Side-chain recognition between a nanobody and a kiwifruit lipid-transfer protein

The target is non-specific lipid-transfer protein 1 from Actinidia deliciosa.

Target sequence: AVSCGQVDTALTPCLTYLTKGGTPSTQCCSGVRSLKSMTGTKVPDRQAACNCLKQAAARYQGIKDAAAALSQKCGVQLSVPISRSTDCSKIS

Starting nanobody, numbered sequentially along the chain: QLQLVESGGGLVQAGGSMRLSCAASGSISIDLMGWHRQAPGKQRELVAAIVRDDTLYDDSVKGRFTISRDNTKNTVYLQMNSLKVEDTAVYYCARLRLFTRAEDYWGQGTQVTVSS

Predicted complex (target, then binder):
Amino acid sequence: AVSCGQVDTALTPCLTYLTKGGTPSTQCCSGVRSLKSMTGTKVPDRQAACNCLKQAAARYQGIKDAAAALSQKCGVQLSVPISRSTDCSKIS
Amino acid sequence: QLQLVESGGGLVQAGGSMRLSCAASGSISIDLMGWHRQAPGKQRELVAAIVRDDTLYDDSVKGRFTISRDNTKNTVYLQMNSLKVEDTAVYYCARLRLFTRAEDYWGQGTQVTVSS
Repeated sequence: AVSCGQVDTALTPCLTYLTKGGTPSTQCCSGVRSLKSMTGTKVPDRQAACNCLKQAAARYQGIKDAAAALSQKCGVQLSVPISRSTDCSKIS
Repeated sequence: QLQLVESGGGLVQAGGSMRLSCAASGSISIDLMGWHRQAPGKQRELVAAIVRDDTLYDDSVKGRFTISRDNTKNTVYLQMNSLKVEDTAVYYCARLRLFTRAEDYWGQGTQVTVSS
């Protein structure tokens, strides 16, 4: 199953975007594609990734707002929202 | 468990330079590493971070501080140039996670004092 360490590692290159906005870097968008790959085939993997993303600490102001646009800015369709407010038990 | 040990702090005149070192007890080659500082009466704040080859700097130090990493020595550096009195703080090295504080590792801190 997908671990929170894997999710964190995939999105760590997005730190600048998540904290200051702007345009996500190439390495950040590669991380978003890795997240899509982790979550694209099995419901338990999508739910696990969802729960990890919900555990996001409020350590970086603005992370929630910037995260909503990240998949669109990278041109990646994710089946798991990058959001603290998602009900992960309803992810299919 | 990862241990981080800072060194290189001390007293320096304004306009001077100083390099901080952070020795890690294990590999940090793919980790998000950062330097934070805490001035008296203030909250601890991120100064610089590095992950792989990408770097991030707080606006107050951009152009003056440089974070770098030597993966063969498992060491992170902070080169601080053109130091100002307001840079006075305890500087902490950290291995950070993006989402959860429970897996952050912190050093003990090293004092940097900039005199006018």

Every structure and effect described here is predicted, and none comes from measurement.

The first mutant carries L98G in the binder's CDR3. For binding to the target, it is predicted to be harmful compared with the starting design, which serves as the reference. L98 lies against target residues L11, L15, L18 and Y60, and its backbone hydrogen-bonds to target D8. Glycine has no side chain to cover this largely hydrophobic patch, which may be why the mutant finds no reliable binding position.

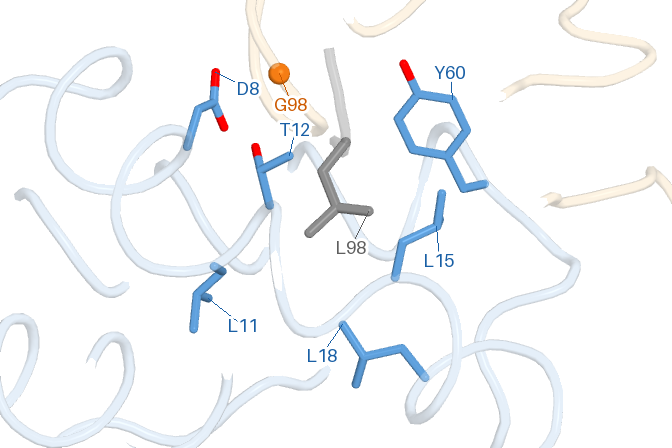
L98G is shown with the old side chain in gray, the new residue in orange, and target D8, L11, T12, L15, L18 and Y60 in blue. Only one of the repeated predictions is pictured each time, with dashes for its possible hydrogen bonds; the text goes by what most predictions agree on, which may be fewer bonds.

The R97G mutant, also in CDR3, probably binds worse, as modelled. R97 rests against target D8, whereas with glycine the binder's placement is uncertain. Losing a positive side chain beside an acidic one, or loosening the loop, could account for this.

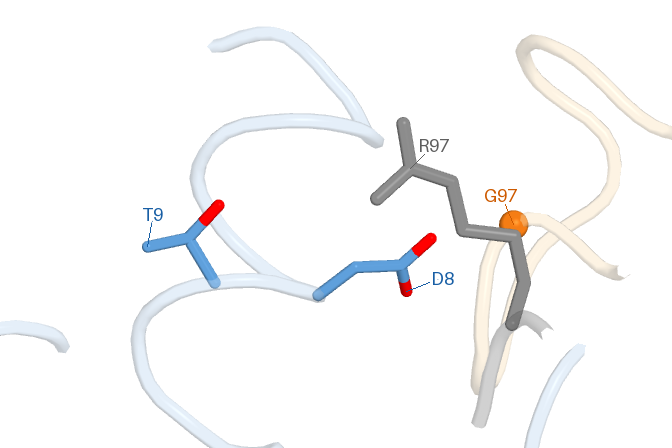
R97G is shown with target D8 and T9.

After T55S in CDR2, the binder is expected to bind much as before. Threonine only grazes target T16, and serine only grazes target T16 and K20, so the missing methyl group seems to matter little. The reference keeps threonine.

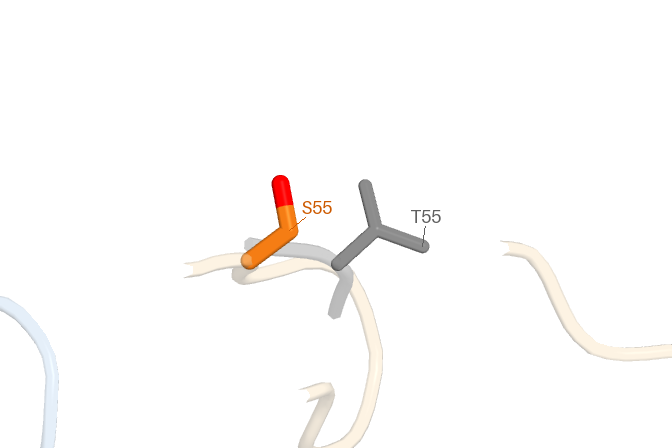
T55S is shown, with no target residue near enough to draw.

According to the prediction, F99V in CDR3 makes the binder no better or worse at holding the target. F99 contacts target D8, L11, L53 and A56, with backbone hydrogen bonds to D8 and A57. Valine keeps the bond to D8 and sits against target C4, D8, C52 and Q55. Elsewhere, binder V51 moves from target T12 to P13, binder R52 and L98 reach target Q27 and A56 respectively, and binder L56 leaves target L15. These gains and losses may cancel, and the mutation is not retained.

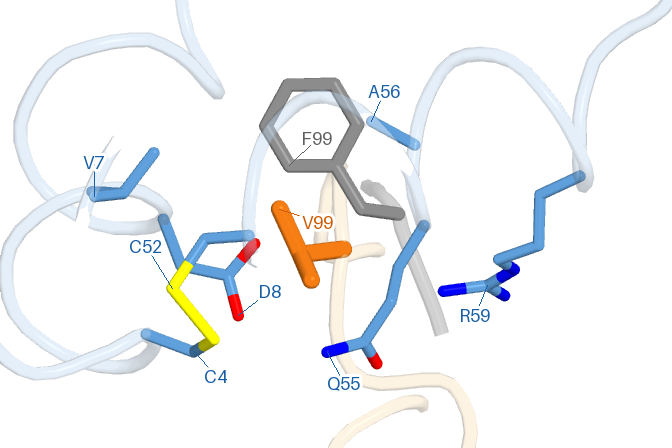
F99V is shown with target C4, V7, D8, C52, Q55, A56 and R59.

Next comes the F99Y mutant, whose computed binding is on par with that of the reference. Tyrosine lies against target C4, G5 and D8, giving up phenylalanine's backbone hydrogen bonds and its contacts with target L11, L53 and A56. Binder R97 now forms a salt bridge with target D8, while binder V51 and R52 meet target P13 and Q27, perhaps in compensation. F99 stays.

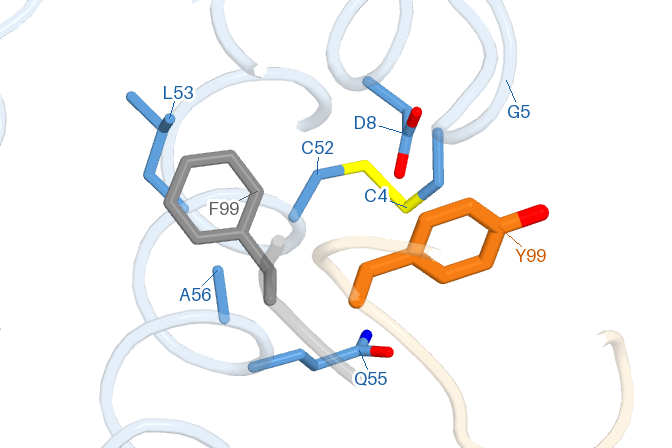
F99Y is shown with target C4, G5, D8, C52, L53, Q55 and A56.

Set against the reference, the CDR2 mutant L56K is predicted to bind worse. L56 touches target L15, T16 and K20, but the lysine mutant has no well-defined bound arrangement. A positive charge is plausibly unwelcome between the target's nonpolar L15 and its positive K20.

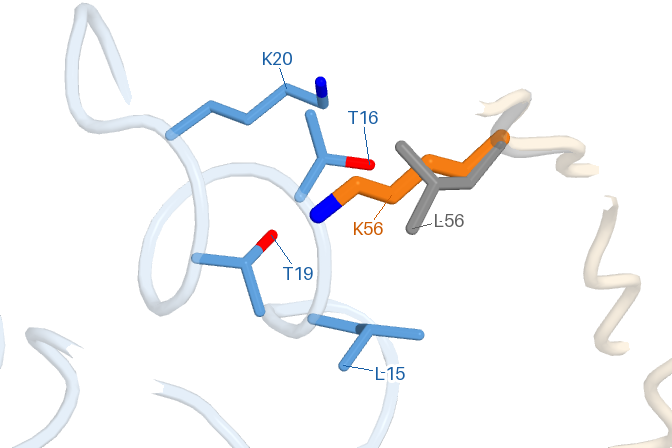
L56K is overlaid on the reference pose, beside target L15, T16, T19 and K20.

For binding to the target, D31S in CDR1 is predicted to be beneficial. Neither aspartate nor serine makes a lasting contact with the target, so the contacts do not explain the gain. This mutant becomes the reference, and S31 is carried forward.

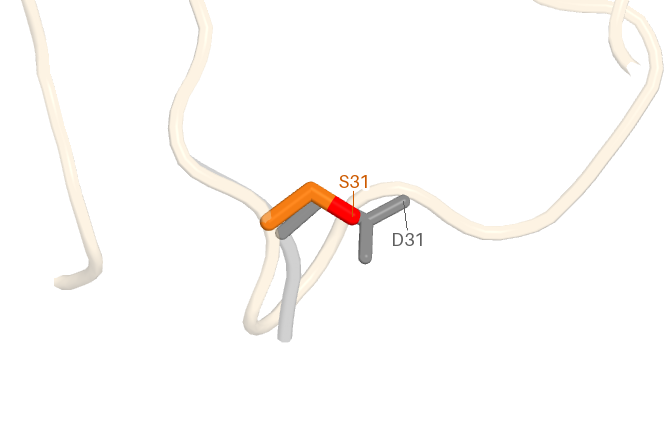
D31S is shown, with no target residue close enough to appear.

The D54L mutant, in CDR2, probably binds far worse, by the prediction. In the new reference, D54 hydrogen-bonds to target T16. A leucine side chain cannot make such a bond, and the mutant cannot be placed on the target with confidence.

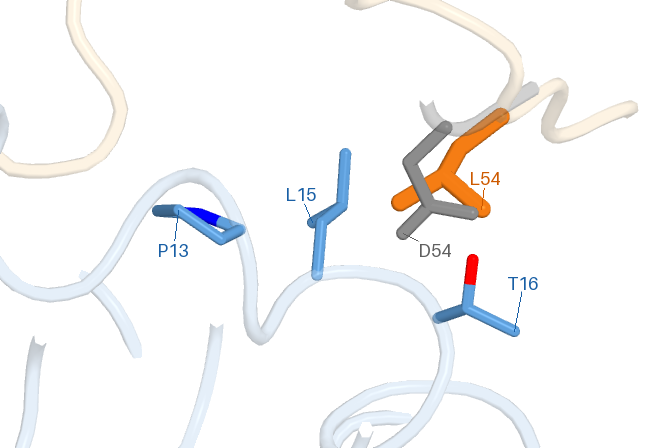
D54L is shown with target P13, L15 and T16.

After L98H, the binder is expected to bind far more loosely. In this reference, L98 nestles against target L11 and Y60 and keeps its backbone bond to target D8. With histidine no dependable complex emerges, suggesting that a polar ring fits this hydrophobic site poorly.

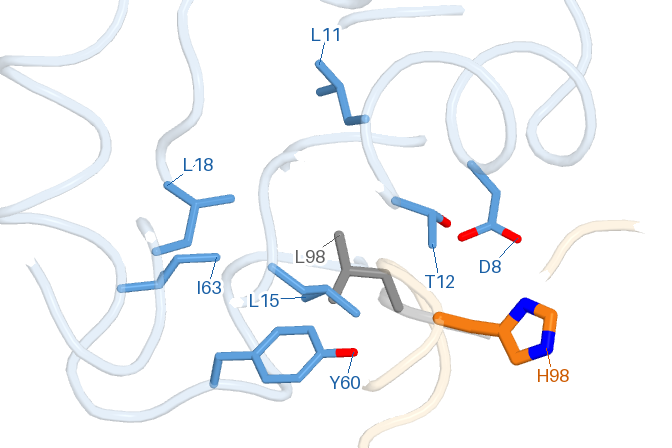
L98H is shown with target D8, L11, T12, L15, L18, Y60 and I63.

According to the prediction, D54N makes the binder worse at holding the target. Asparagine is close to aspartate in shape and could in principle still bond to target T16, yet the binding geometry becomes uncertain. The charged carboxylate, a stronger hydrogen-bond acceptor than the amide, may itself matter.

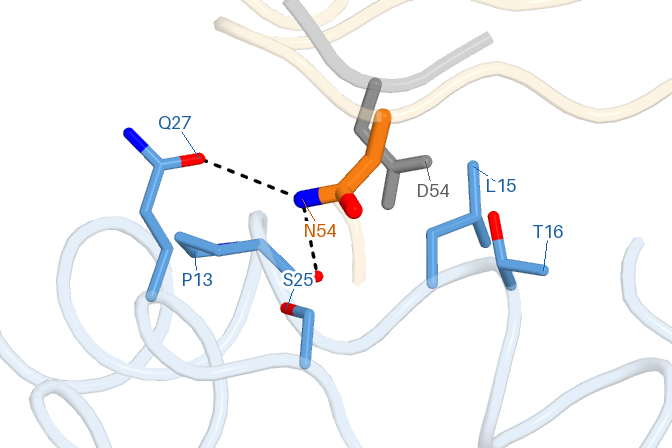
D54N is shown with target P13, L15, T16, S25 and Q27.

For the D54Y mutant, computed binding is far weaker than that of the reference. A bulky ring replaces the small partner of target T16, and no convincing pose remains. Since asparagine costs less than leucine or tyrosine, the site appears to favor a compact polar group, preferably an acidic one.

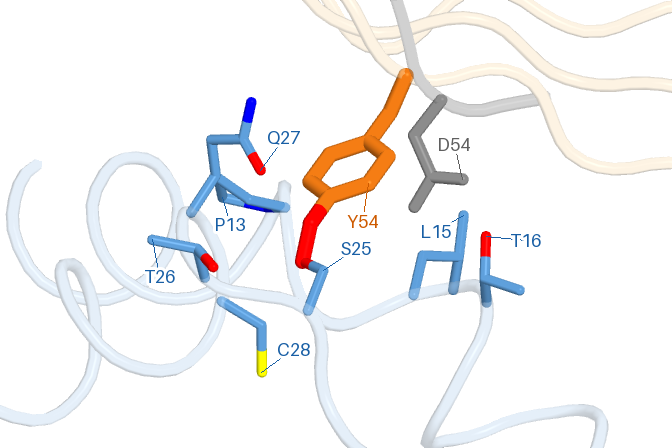
D54Y is shown with target P13, L15, T16, S25, T26, Q27 and C28.

Compared with the reference, the L56H mutant is predicted to bind worse. L56 here lies along target L15, T19 and K20, while the histidine mutant has no settled position. As with lysine, a more polar residue seems a poor substitute against the nonpolar parts of these side chains.

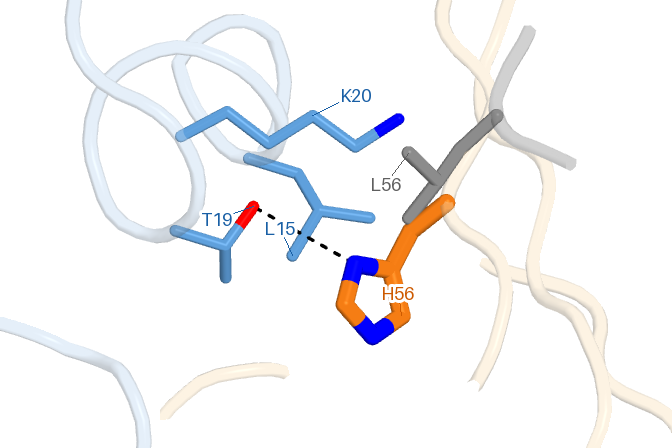
L56H is shown with target L15, T19 and K20.

For binding to the target, R97Y is predicted to be harmful. Arginine's contact with target D8 gives way to a poorly defined complex. Both glycine and tyrosine fall short, which suggests that bulk alone does not replace a long, positive side chain.

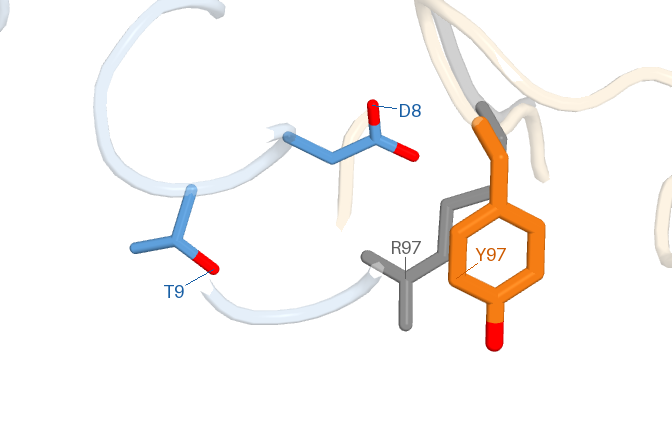
R97Y is shown with target D8 and T9.

The L98N mutant probably binds far worse, as modelled. Leucine's packing against target L11 and Y60 has no clear counterpart, because the mutant cannot be reliably positioned. Asparagine is roughly leucine's size, so its polarity is the likely problem.

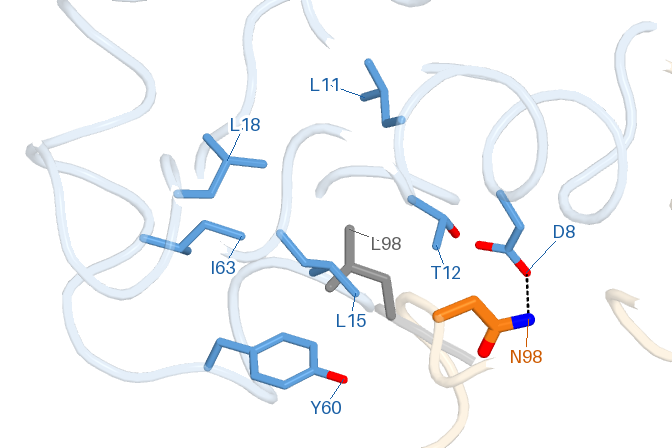
L98N is shown with target D8, L11, T12, L15, L18, Y60 and I63.

After F99M, the binder is expected to bind more loosely. In this reference F99 contacts target D8, L11 and L53 and bonds to D8 through its backbone, whereas methionine leaves the binding mode unresolved. Valine and tyrosine are tolerated in the starting design, so methionine's flexibility may be at fault, although the differing backgrounds make this tentative.

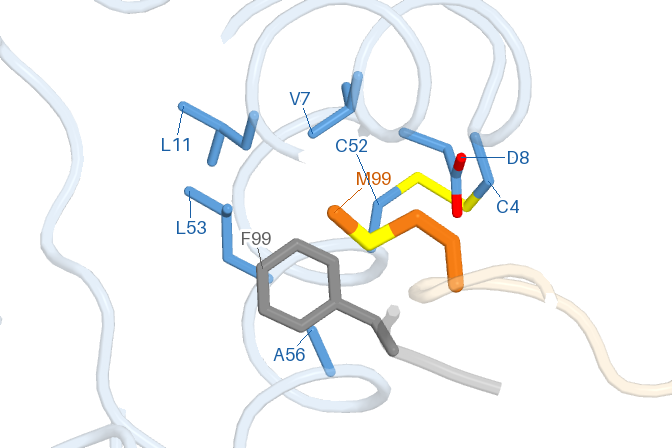
F99M is shown with target C4, V7, D8, L11, C52, L53 and A56.

According to the prediction, T100L in CDR3 makes the binder far better at holding the target. Threonine only brushes target Q55 and R59. Leucine instead settles against target C4 and D8, and its backbone hydrogen-bonds to D8. Binder R97 gains hydrogen bonds to target T9 and the backbone of target G5, and binder L98 adds contact with target T12, although binder F99 loses target L11. Leucine appears to seat the whole loop more closely against this helix. The mutant, carrying both S31 and L100, becomes the reference.

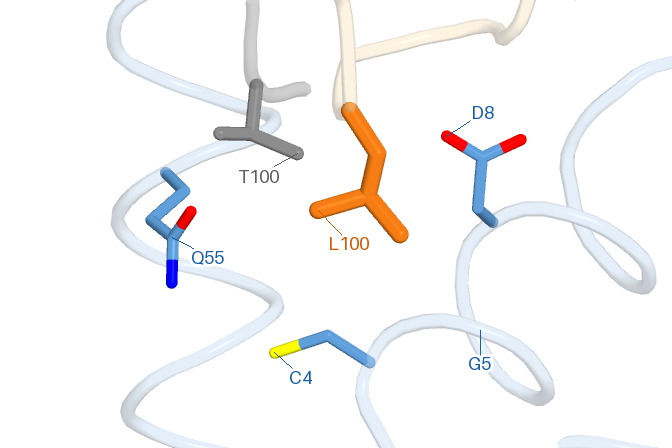
T100L is shown with target C4, G5, D8 and Q55.

For the L100P mutant, computed binding is far weaker than that of the reference. Where leucine touches target C4 and D8, proline yields no trustworthy pose. It lacks a backbone NH and restricts the chain's shape, so it probably disrupts the hydrogen bond to target D8 along with the packing.

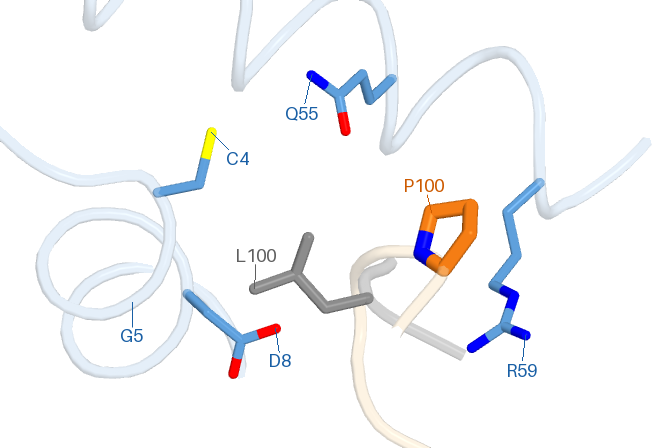
L100P is shown with target C4, G5, D8, Q55 and R59.

Weighed against the reference, the L98I mutant is predicted to bind far worse. Isoleucine keeps the backbone bond to target D8 and the contacts with target T12, L15 and Y60. It loses target L11 and L18 and the backbone bond to Y60, and binder R97 no longer bonds to target T9. Hydrophobicity is evidently not enough: branching nearer the backbone seems to keep the side chain from filling the site as leucine does.

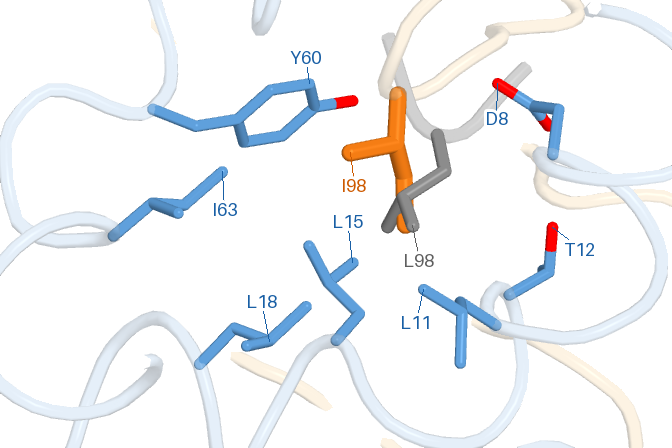
L98I is shown with target D8, L11, T12, L15, L18, Y60 and I63.

For binding to the target, L100Y is predicted to be very harmful. Tyrosine merely skims target D8, without leucine's backbone bond or its contact with target C4. Binder R97 loses its bond to target G5 and its salt bridge with target D8, and binder F99 parts from target C52. The ring is probably too large to let the loop sit closely.

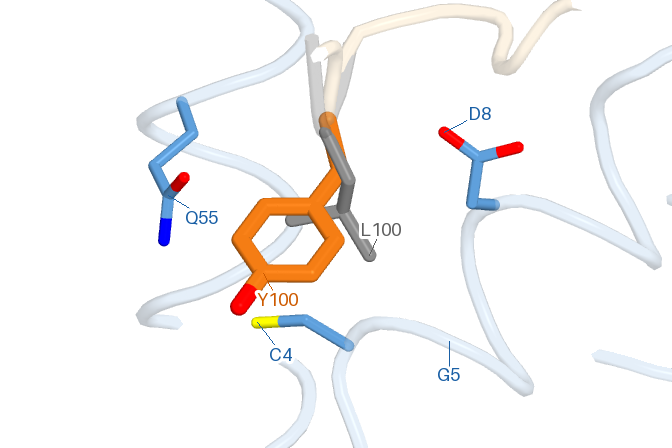
L100Y is shown with target C4, G5, D8 and Q55.

The best design overall combines D31S and T100L. It is predicted to bind far better than the starting nanobody, and its interface is modelled with confidence.

Final sequence: QLQLVESGGGLVQAGGSMRLSCAASGSISISLMGWHRQAPGKQRELVAAIVRDDTLYDDSVKGRFTISRDNTKNTVYLQMNSLKVEDTAVYYCARLRLFLRAEDYWGQGTQVTVSS

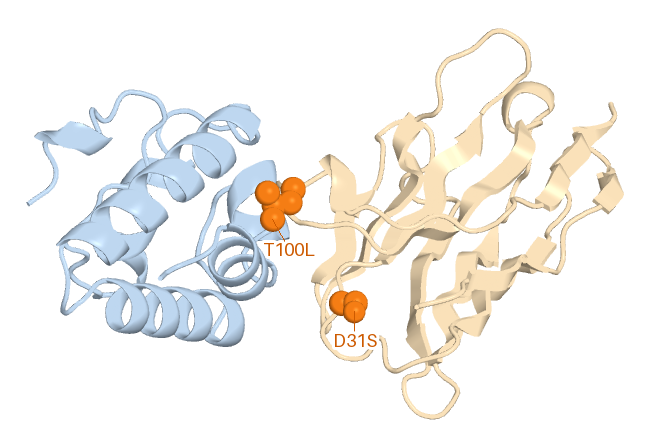
The final complex is shown with the target in pale blue, the binder in pale orange, and the side chains introduced by D31S and T100L as orange spheres.

The predictions favor a binder whose CDR3 gathers around target D8. The backbones of binder residues 98, 99 and 100 hydrogen-bond to it, while arginine at 97 adds a salt bridge and bonds to neighboring target G5 and T9. Leucine is preferred at binder position 98, where it fits the patch formed by target L11, T12, L15, L18 and Y60, and at position 100, against target C4 and D8. In CDR2, the predictions favor aspartate at 54 for target T16 and leucine at 56 for target L15, T19 and K20. Serine is preferred to aspartate at binder position 31, for reasons the contacts do not reveal. There is more latitude, at least in the starting design, at position 55, which accepts serine, and at 99, which accepts valine or tyrosine.

In the binder, the predictions argue against glycine or tyrosine at 97, removing the acid at 54, polar or positive residues at 56, methionine at 99, and proline or a large ring at 100. At position 98 they disfavor every replacement tried, even leucine's isomer, isoleucine.